Scientist: The target is the major membrane immunogen, a membrane-anchored lipoprotein from Polynucleobacter: MNKYTILIMLFSTCLIAACSKSDNTKLSAEKSLELSKKCSDQSIIAFKQLGFKVGTTDFYENHYNNKLNKCFILIQSPIATASANKQLIDAFELKSYAYWEVRFDNKKLENAFQVCEITIPNEPKKLCKSADDFDKFVSAYMNE

The starting nanobody, with both chains numbered sequentially, is: EVQLVESGGGLVQAGGSLRLSCVASGITISNHWLAWYRQPPGNERDWVATISSRITFYADSVKGRFTVSRDNAKNTLYLQMNSLEPEDTATYYCWDFDTVIWGQGTLVTVSS

In silico complex, binder last:
Amino acid sequence: MNKYTILIMLFSTCLIAACSKSDNTKLSAEKSLELSKKCSDQSIIAFKQLGFKVGTTDFYENHYNNKLNKCFILIQSPIATASANKQLIDAFELKSYAYWEVRFDNKKLENAFQVCEITIPNEPKKLCKSADDFDKFVSAYMNE
Amino acid sequence: EVQLVESGGGLVQAGGSLRLSCVASGITISNHWLAWYRQPPGNERDWVATISSRITFYADSVKGRFTVSRDNAKNTLYLQMNSLEPEDTATYYCWDFDTVIWGQGTLVTVSS
Repeated sequence: MNKYTILIMLFSTCLIAACSKSDNTKLSAEKSLELSKKCSDQSIIAFKQLGFKVGTTDFYENHYNNKLNKCFILIQSPIATASANKQLIDAFELKSYAYWEVRFDNKKLENAFQVCEITIPNEPKKLCKSADDFDKFVSAYMNE
Repeated sequence: EVQLVESGGGLVQAGGSLRLSCVASGITISNHWLAWYRQPPGNERDWVATISSRITFYADSVKGRFTVSRDNAKNTLYLQMNSLEPEDTATYYCWDFDTVIWGQGTLVTVSS
């Protein structure tokens, strides 16, 4: 928006700027939808590549995180003879961000214990205290 | 004190129905992963049903006959068991995956 286009080119520039603003909003919405679709498509590939099968008790949710410009997959395995777990993974790089698990010792529920880890790439591993801590951590990635 | 307490077990005729309850105290179980397991006499513990935050799952042997549900206002997990068979005879346990606790169990005996 230049000052020396004030009379006629200001009118044209204002019209162009208004159209450009509308077009940029439309392009941003189209880009966001495209990224979400790419994330959804990649998430099924990642799910299978990690050894999970569609149509079992294992399932996932995916989310494109706009702040991080990353596609996340939250894989949930609620049924196991030896363990049940949740995993937050970057769907393209296949890098784990967090892991929560309940392990059974020799199928004895009285010996079950949990593992809860925050594993953000290029950061020191941290332990979380509970499934609630895990869920709070994951929420920042899956809802923003 | 954190506890899960099962109740509602008993003796029932084949084809009958029972509703098991698992009342939690000392914790809030809303949105927890909760499950029912059962241990038939002389056998290993078997998974029966799971309720995650949004979805329910069932073992093939109980699909269509059993329904897991929760009442968050009562802090209670339920197992509705219909069309009971002698093979359903077991001690039934509730399990909270989020806190890694389970109850004492409730005995269900299904007579032919």

Colleague: Every structure and every effect on binding here comes from computational prediction, not measurement.

Scientist: The first trial is F57N, in the binder's CDR2. What happens?

Colleague: It ranks lower than the starting design. Binder F57 rests against target T57, F59 and P78, a largely nonpolar patch. With asparagine, the nanobody cannot be placed reliably, so the new contacts are unknown. A small polar amide is probably a poor substitute for the ring there.

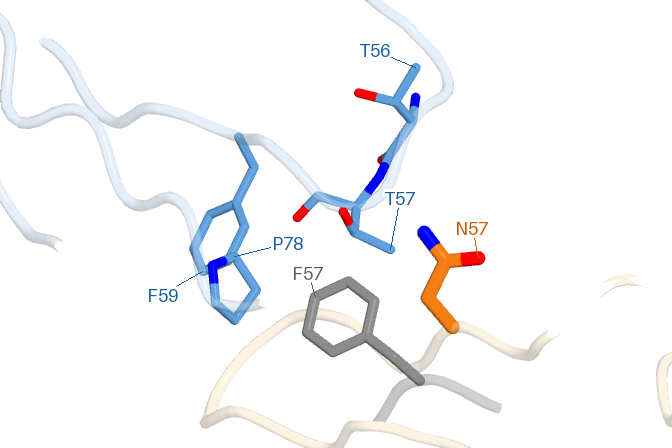
F57N, with the old side chain in gray, the new one in orange, and target T56, T57, F59 and P78 in blue. Here and below, any dashes link polar atoms that lie close in one sampled model; the description keeps to bonds found in a majority of the models.

Scientist: What about S52G together with F57Q, both in CDR2?

Colleague: The pair scores below the start. Binder S52 only grazes target F59, and glycine removes its side chain, while glutamine puts an amide in place of the binder's F57 ring. No dependable pose emerges. Added polarity or a looser loop could be responsible, but the mutations cannot be separated.

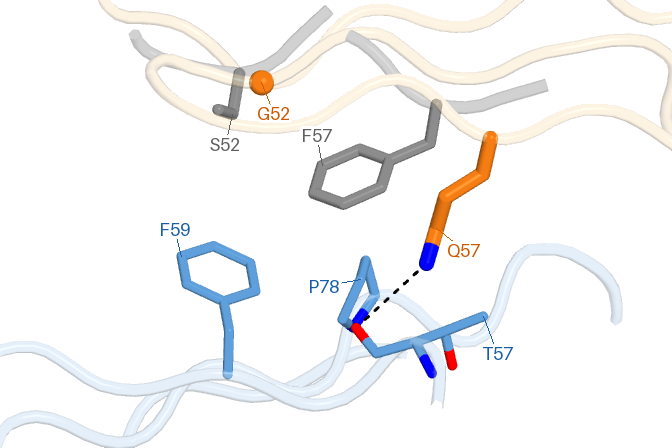
S52G and F57Q beside target T57, F59 and P78.

Scientist: And F57V on its own?

Colleague: It is predicted to be harmless, with no gain, so the start remains the incumbent. Valine keeps target T57 but loses F59 and P78, while binder D98 gains a backbone hydrogen bond to target Q114. Apparently a smaller nonpolar side chain can stand in for the ring.

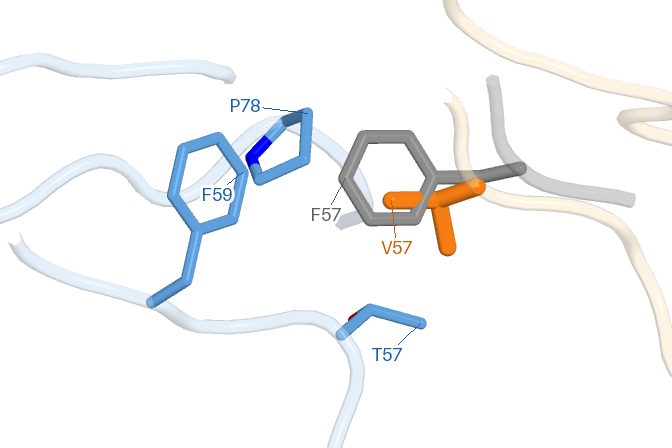
F57V with target T57, F59 and P78.

Scientist: How does the CDR2 combination of T50D and F57Y fare?

Colleague: Predicted affinity falls sharply. Binder T50 lies against target I79, so aspartate would bring a charge to a hydrocarbon side chain, and tyrosine adds a hydroxyl near target T57, F59 and P78. Either could be costly to bury, but the variant's pose is too uncertain to tell.

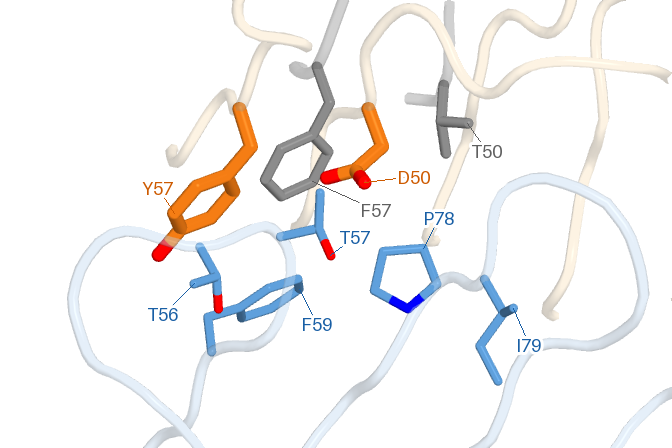
T50D and F57Y near target T56, T57, F59, P78 and I79.

Scientist: In CDR3, what does D98K do?

Colleague: It ranks far lower than the incumbent. Binder D98 touches target A131 and sits near the negative charge of target D135, so a positive residue might seem attractive. Yet lysine yields no trustworthy pose, and the contacts do not explain why. Charge alone is a poor guide here.

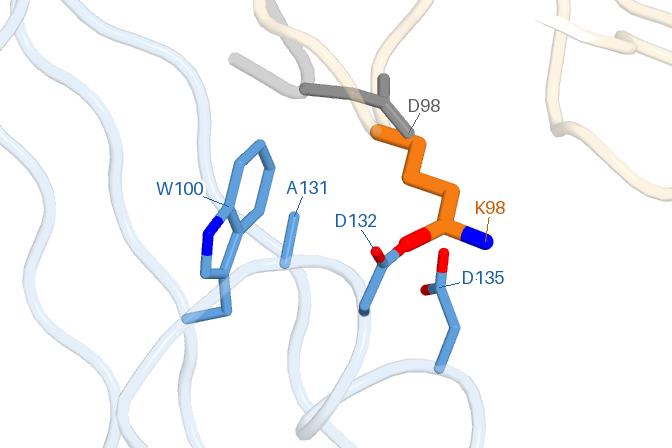
D98K with target W100, A131, D132 and D135.

Scientist: Back in CDR2, what comes of S52T with F57I?

Colleague: Predicted affinity rises, and this becomes the incumbent. Threonine sits against target P78, where serine merely brushed target F59. Isoleucine keeps target T57 and P78 and exchanges F59 for I79. Both branched side chains plausibly suit this nonpolar stretch, though the gain belongs to the pair. Binder D98 also picks up the backbone hydrogen bond to target Q114.

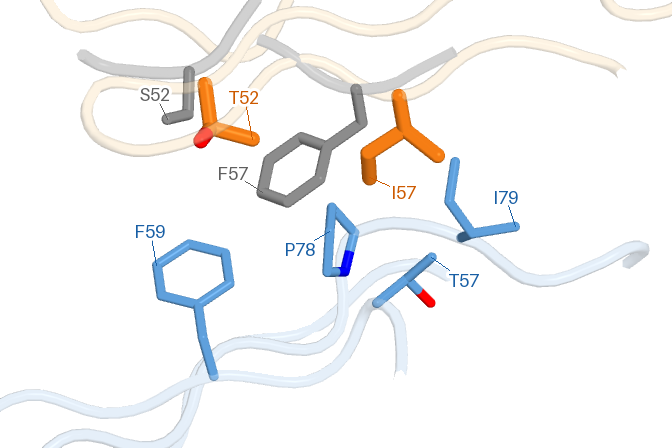
S52T and F57I alongside target T57, F59, P78 and I79.

Scientist: With those carried forward, what about F97H in CDR3?

Colleague: That mutation is predicted to be harmful. Binder F97 contacts target A84 and F104, whereas histidine shifts to target W100 and V102, and binder D98 loses its backbone bond to target Q114. A smaller, more polar ring probably matches this hydrophobic surface less well.

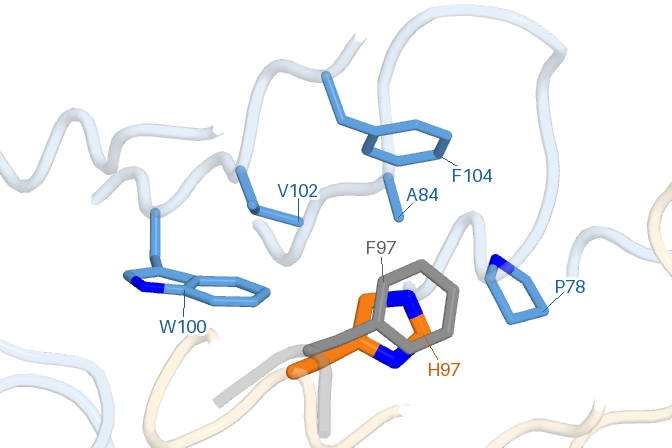
F97H among target P78, A84, W100, V102 and F104.

Scientist: What if the incumbent takes I57V in CDR2?

Colleague: It scores below the incumbent. Valine, one carbon shorter, touches target T57 and F59 but gives up P78 and I79. With binder T52 present, isoleucine's extra reach therefore seems to matter, although this does not reveal what threonine contributes.

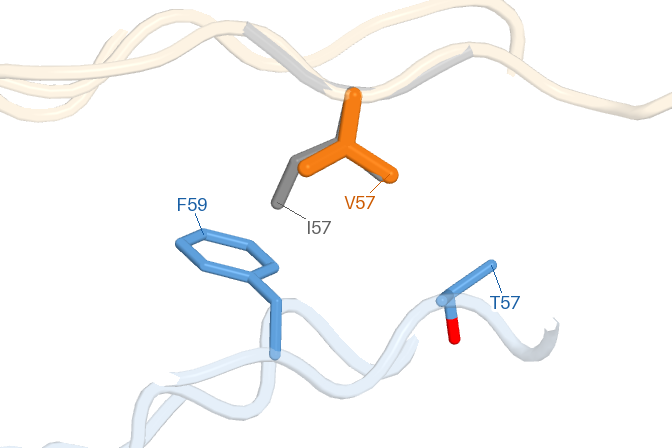
I57V with target T57 and F59, the old binder laid onto the new pose.

Scientist: How does D98L in CDR3 compare?

Colleague: It ranks about level, so the incumbent stays. Leucine keeps target A131, adds target W100 and removes the like charge near target D135. However, the backbone bond to target Q114 disappears, as does binder I57's contact with target P78. The gains and losses may cancel.

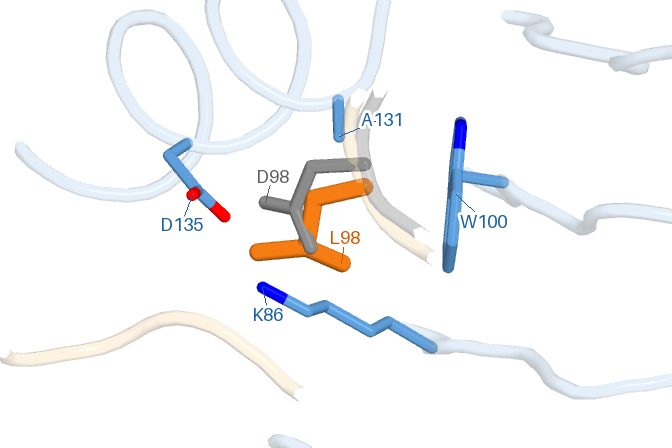
D98L beside target K86, W100, A131 and D135.

Scientist: In CDR1, what is the effect of W33F?

Colleague: Predicted affinity falls. Binder W33 spreads across target Q76, S77, P78, A84, N85, K86 and W100, and phenylalanine no longer reaches S77 or N85. Binder D98 gains a salt bridge to target K86 but loses its backbone bond to Q114. The single ring likely underfills a site that suits tryptophan.

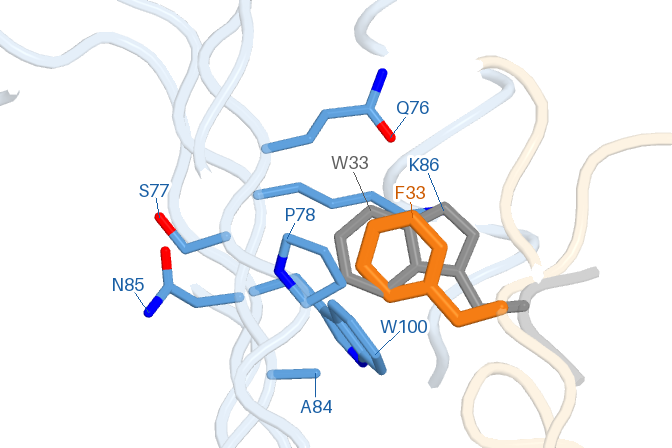
W33F among target Q76, S77, P78, A84, N85, K86 and W100.

Scientist: And V100L, in the binder's CDR3?

Colleague: This one scores above the incumbent and is carried forward. Leucine retains valine's contacts with target V102, A112 and Q114 and extends to F113. Binder W95 also gains contact with target V102 and F104. The longer side chain seems to fill out this hydrophobic cluster.

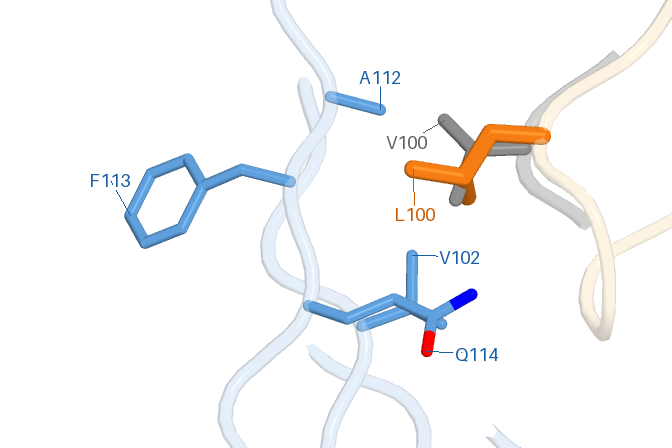
Binder V100L with target V102, A112, F113 and Q114.

Scientist: What happens with W33Y in CDR1 plus D98N in CDR3?

Colleague: Together they rank lower than the new incumbent. Tyrosine hydrogen-bonds to target Q76 but loses S77 and N85. Asparagine preserves the contact with target A131 and the backbone bond to Q114, without the charge near D135. Binder W95 also loses target V102. The smaller ring is a plausible cause, given W33F, but this trial does not isolate it.

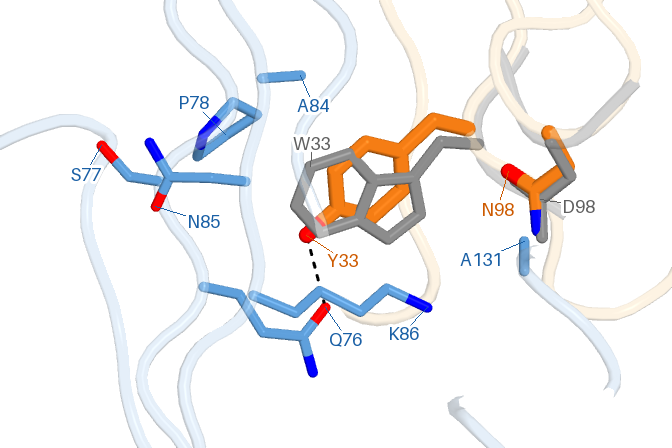
W33Y and D98N near target Q76, S77, P78, A84, N85, K86 and A131.

Scientist: Suppose W33Y comes with F97Y in CDR3 instead?

Colleague: That pairing is predicted to be harmful. Binder Y33 again trades target S77 and N85 for a hydrogen bond to Q76. Binder Y97 keeps target V102 and F104 and gains a backbone bond to Q114, but leaves A84, and binder W95 loses target V102. The new bonds apparently do not repay the lost packing, though neither mutation can be blamed alone.

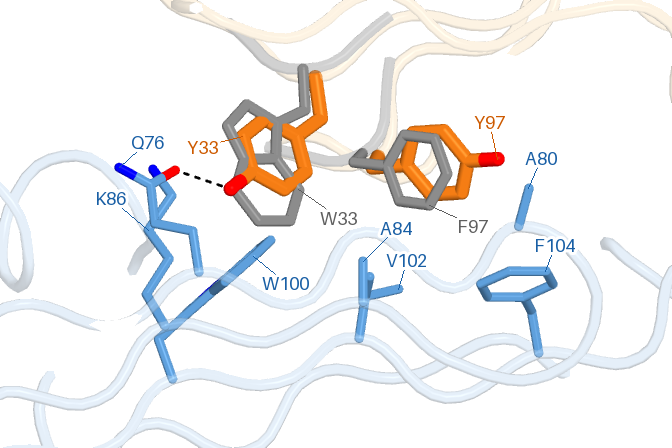
W33Y and F97Y with target Q76, A80, A84, K86, W100, V102 and F104.

Scientist: What does W33P do in CDR1?

Colleague: It scores far below the incumbent. The nanobody has no reliable placement, so there are no new contacts to read. Proline removes the broad ring that spans target Q76, P78, K86 and their neighbors, and it constrains the backbone. Either effect could contribute.

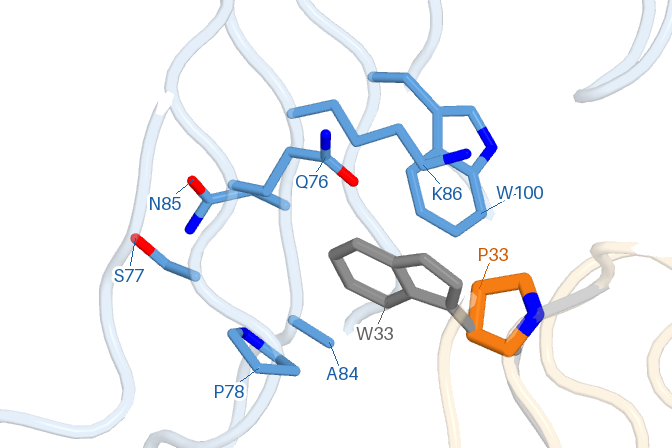
W33P laid onto the earlier design's pose, with target Q76, S77, P78, A84, N85, K86 and W100.

Scientist: And D98Y in CDR3?

Colleague: It is predicted to be helpful and becomes the incumbent. Tyrosine keeps aspartate's contact with target A131 and its backbone bond to Q114. It also lies against target W100 and D135 and hydrogen-bonds to K86 and D135. Leucine likewise removed the charge and reached target W100, without a gain, so the advantage may lie in combining packing with hydrogen bonds.

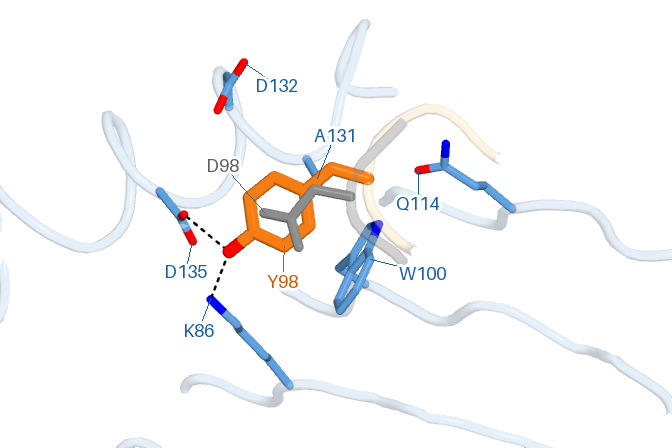
D98Y among target K86, W100, Q114, A131, D132 and D135.

Scientist: Which design is best overall?

Colleague: The one carrying S52T, F57I, D98Y and V100L, which ranks far higher than the start and has a confidently predicted interface: EVQLVESGGGLVQAGGSLRLSCVASGITISNHWLAWYRQPPGNERDWVATITSRITIYADSVKGRFTVSRDNAKNTLYLQMNSLEPEDTATYYCWDFYTLIWGQGTLVTVSS

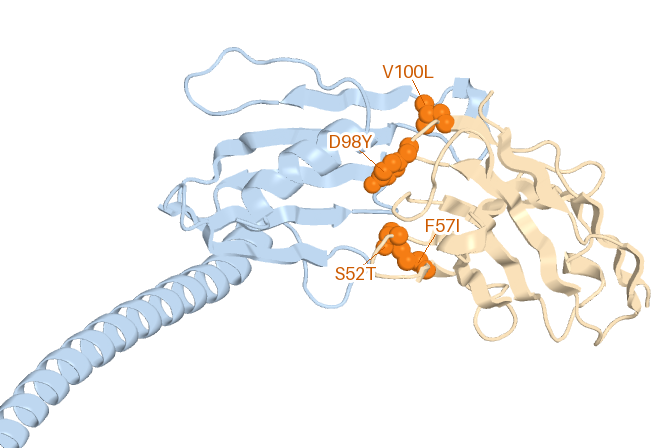
The whole final complex, with the target in pale blue, the binder in pale orange and the side chains that differ from the start as orange spheres.

Scientist: So what does this target want from a binder?

Colleague: The predictions favor broad nonpolar packing. Tryptophan at binder position 33 covers the surface around target Q76, P78 and K86. In CDR2, they favor branched T52 and I57 together against target P78. In CDR3, they favor hydrophobic W95, F97 and L100 around target V102, F104 and A112, plus a neutral, hydrogen-bonding aromatic at 98 that reaches target K86 and D135. Binder framework residues, including Y37, D46 and W102, meet target N106, K107, L109 and E110, though no trial tests them.

The predictions argue against smaller rings or proline at binder position 33, polar amides at 57, histidine at 97, lysine at 98, and the T50D and F57Y pairing. They favor new hydrogen bonds where the existing packing is preserved.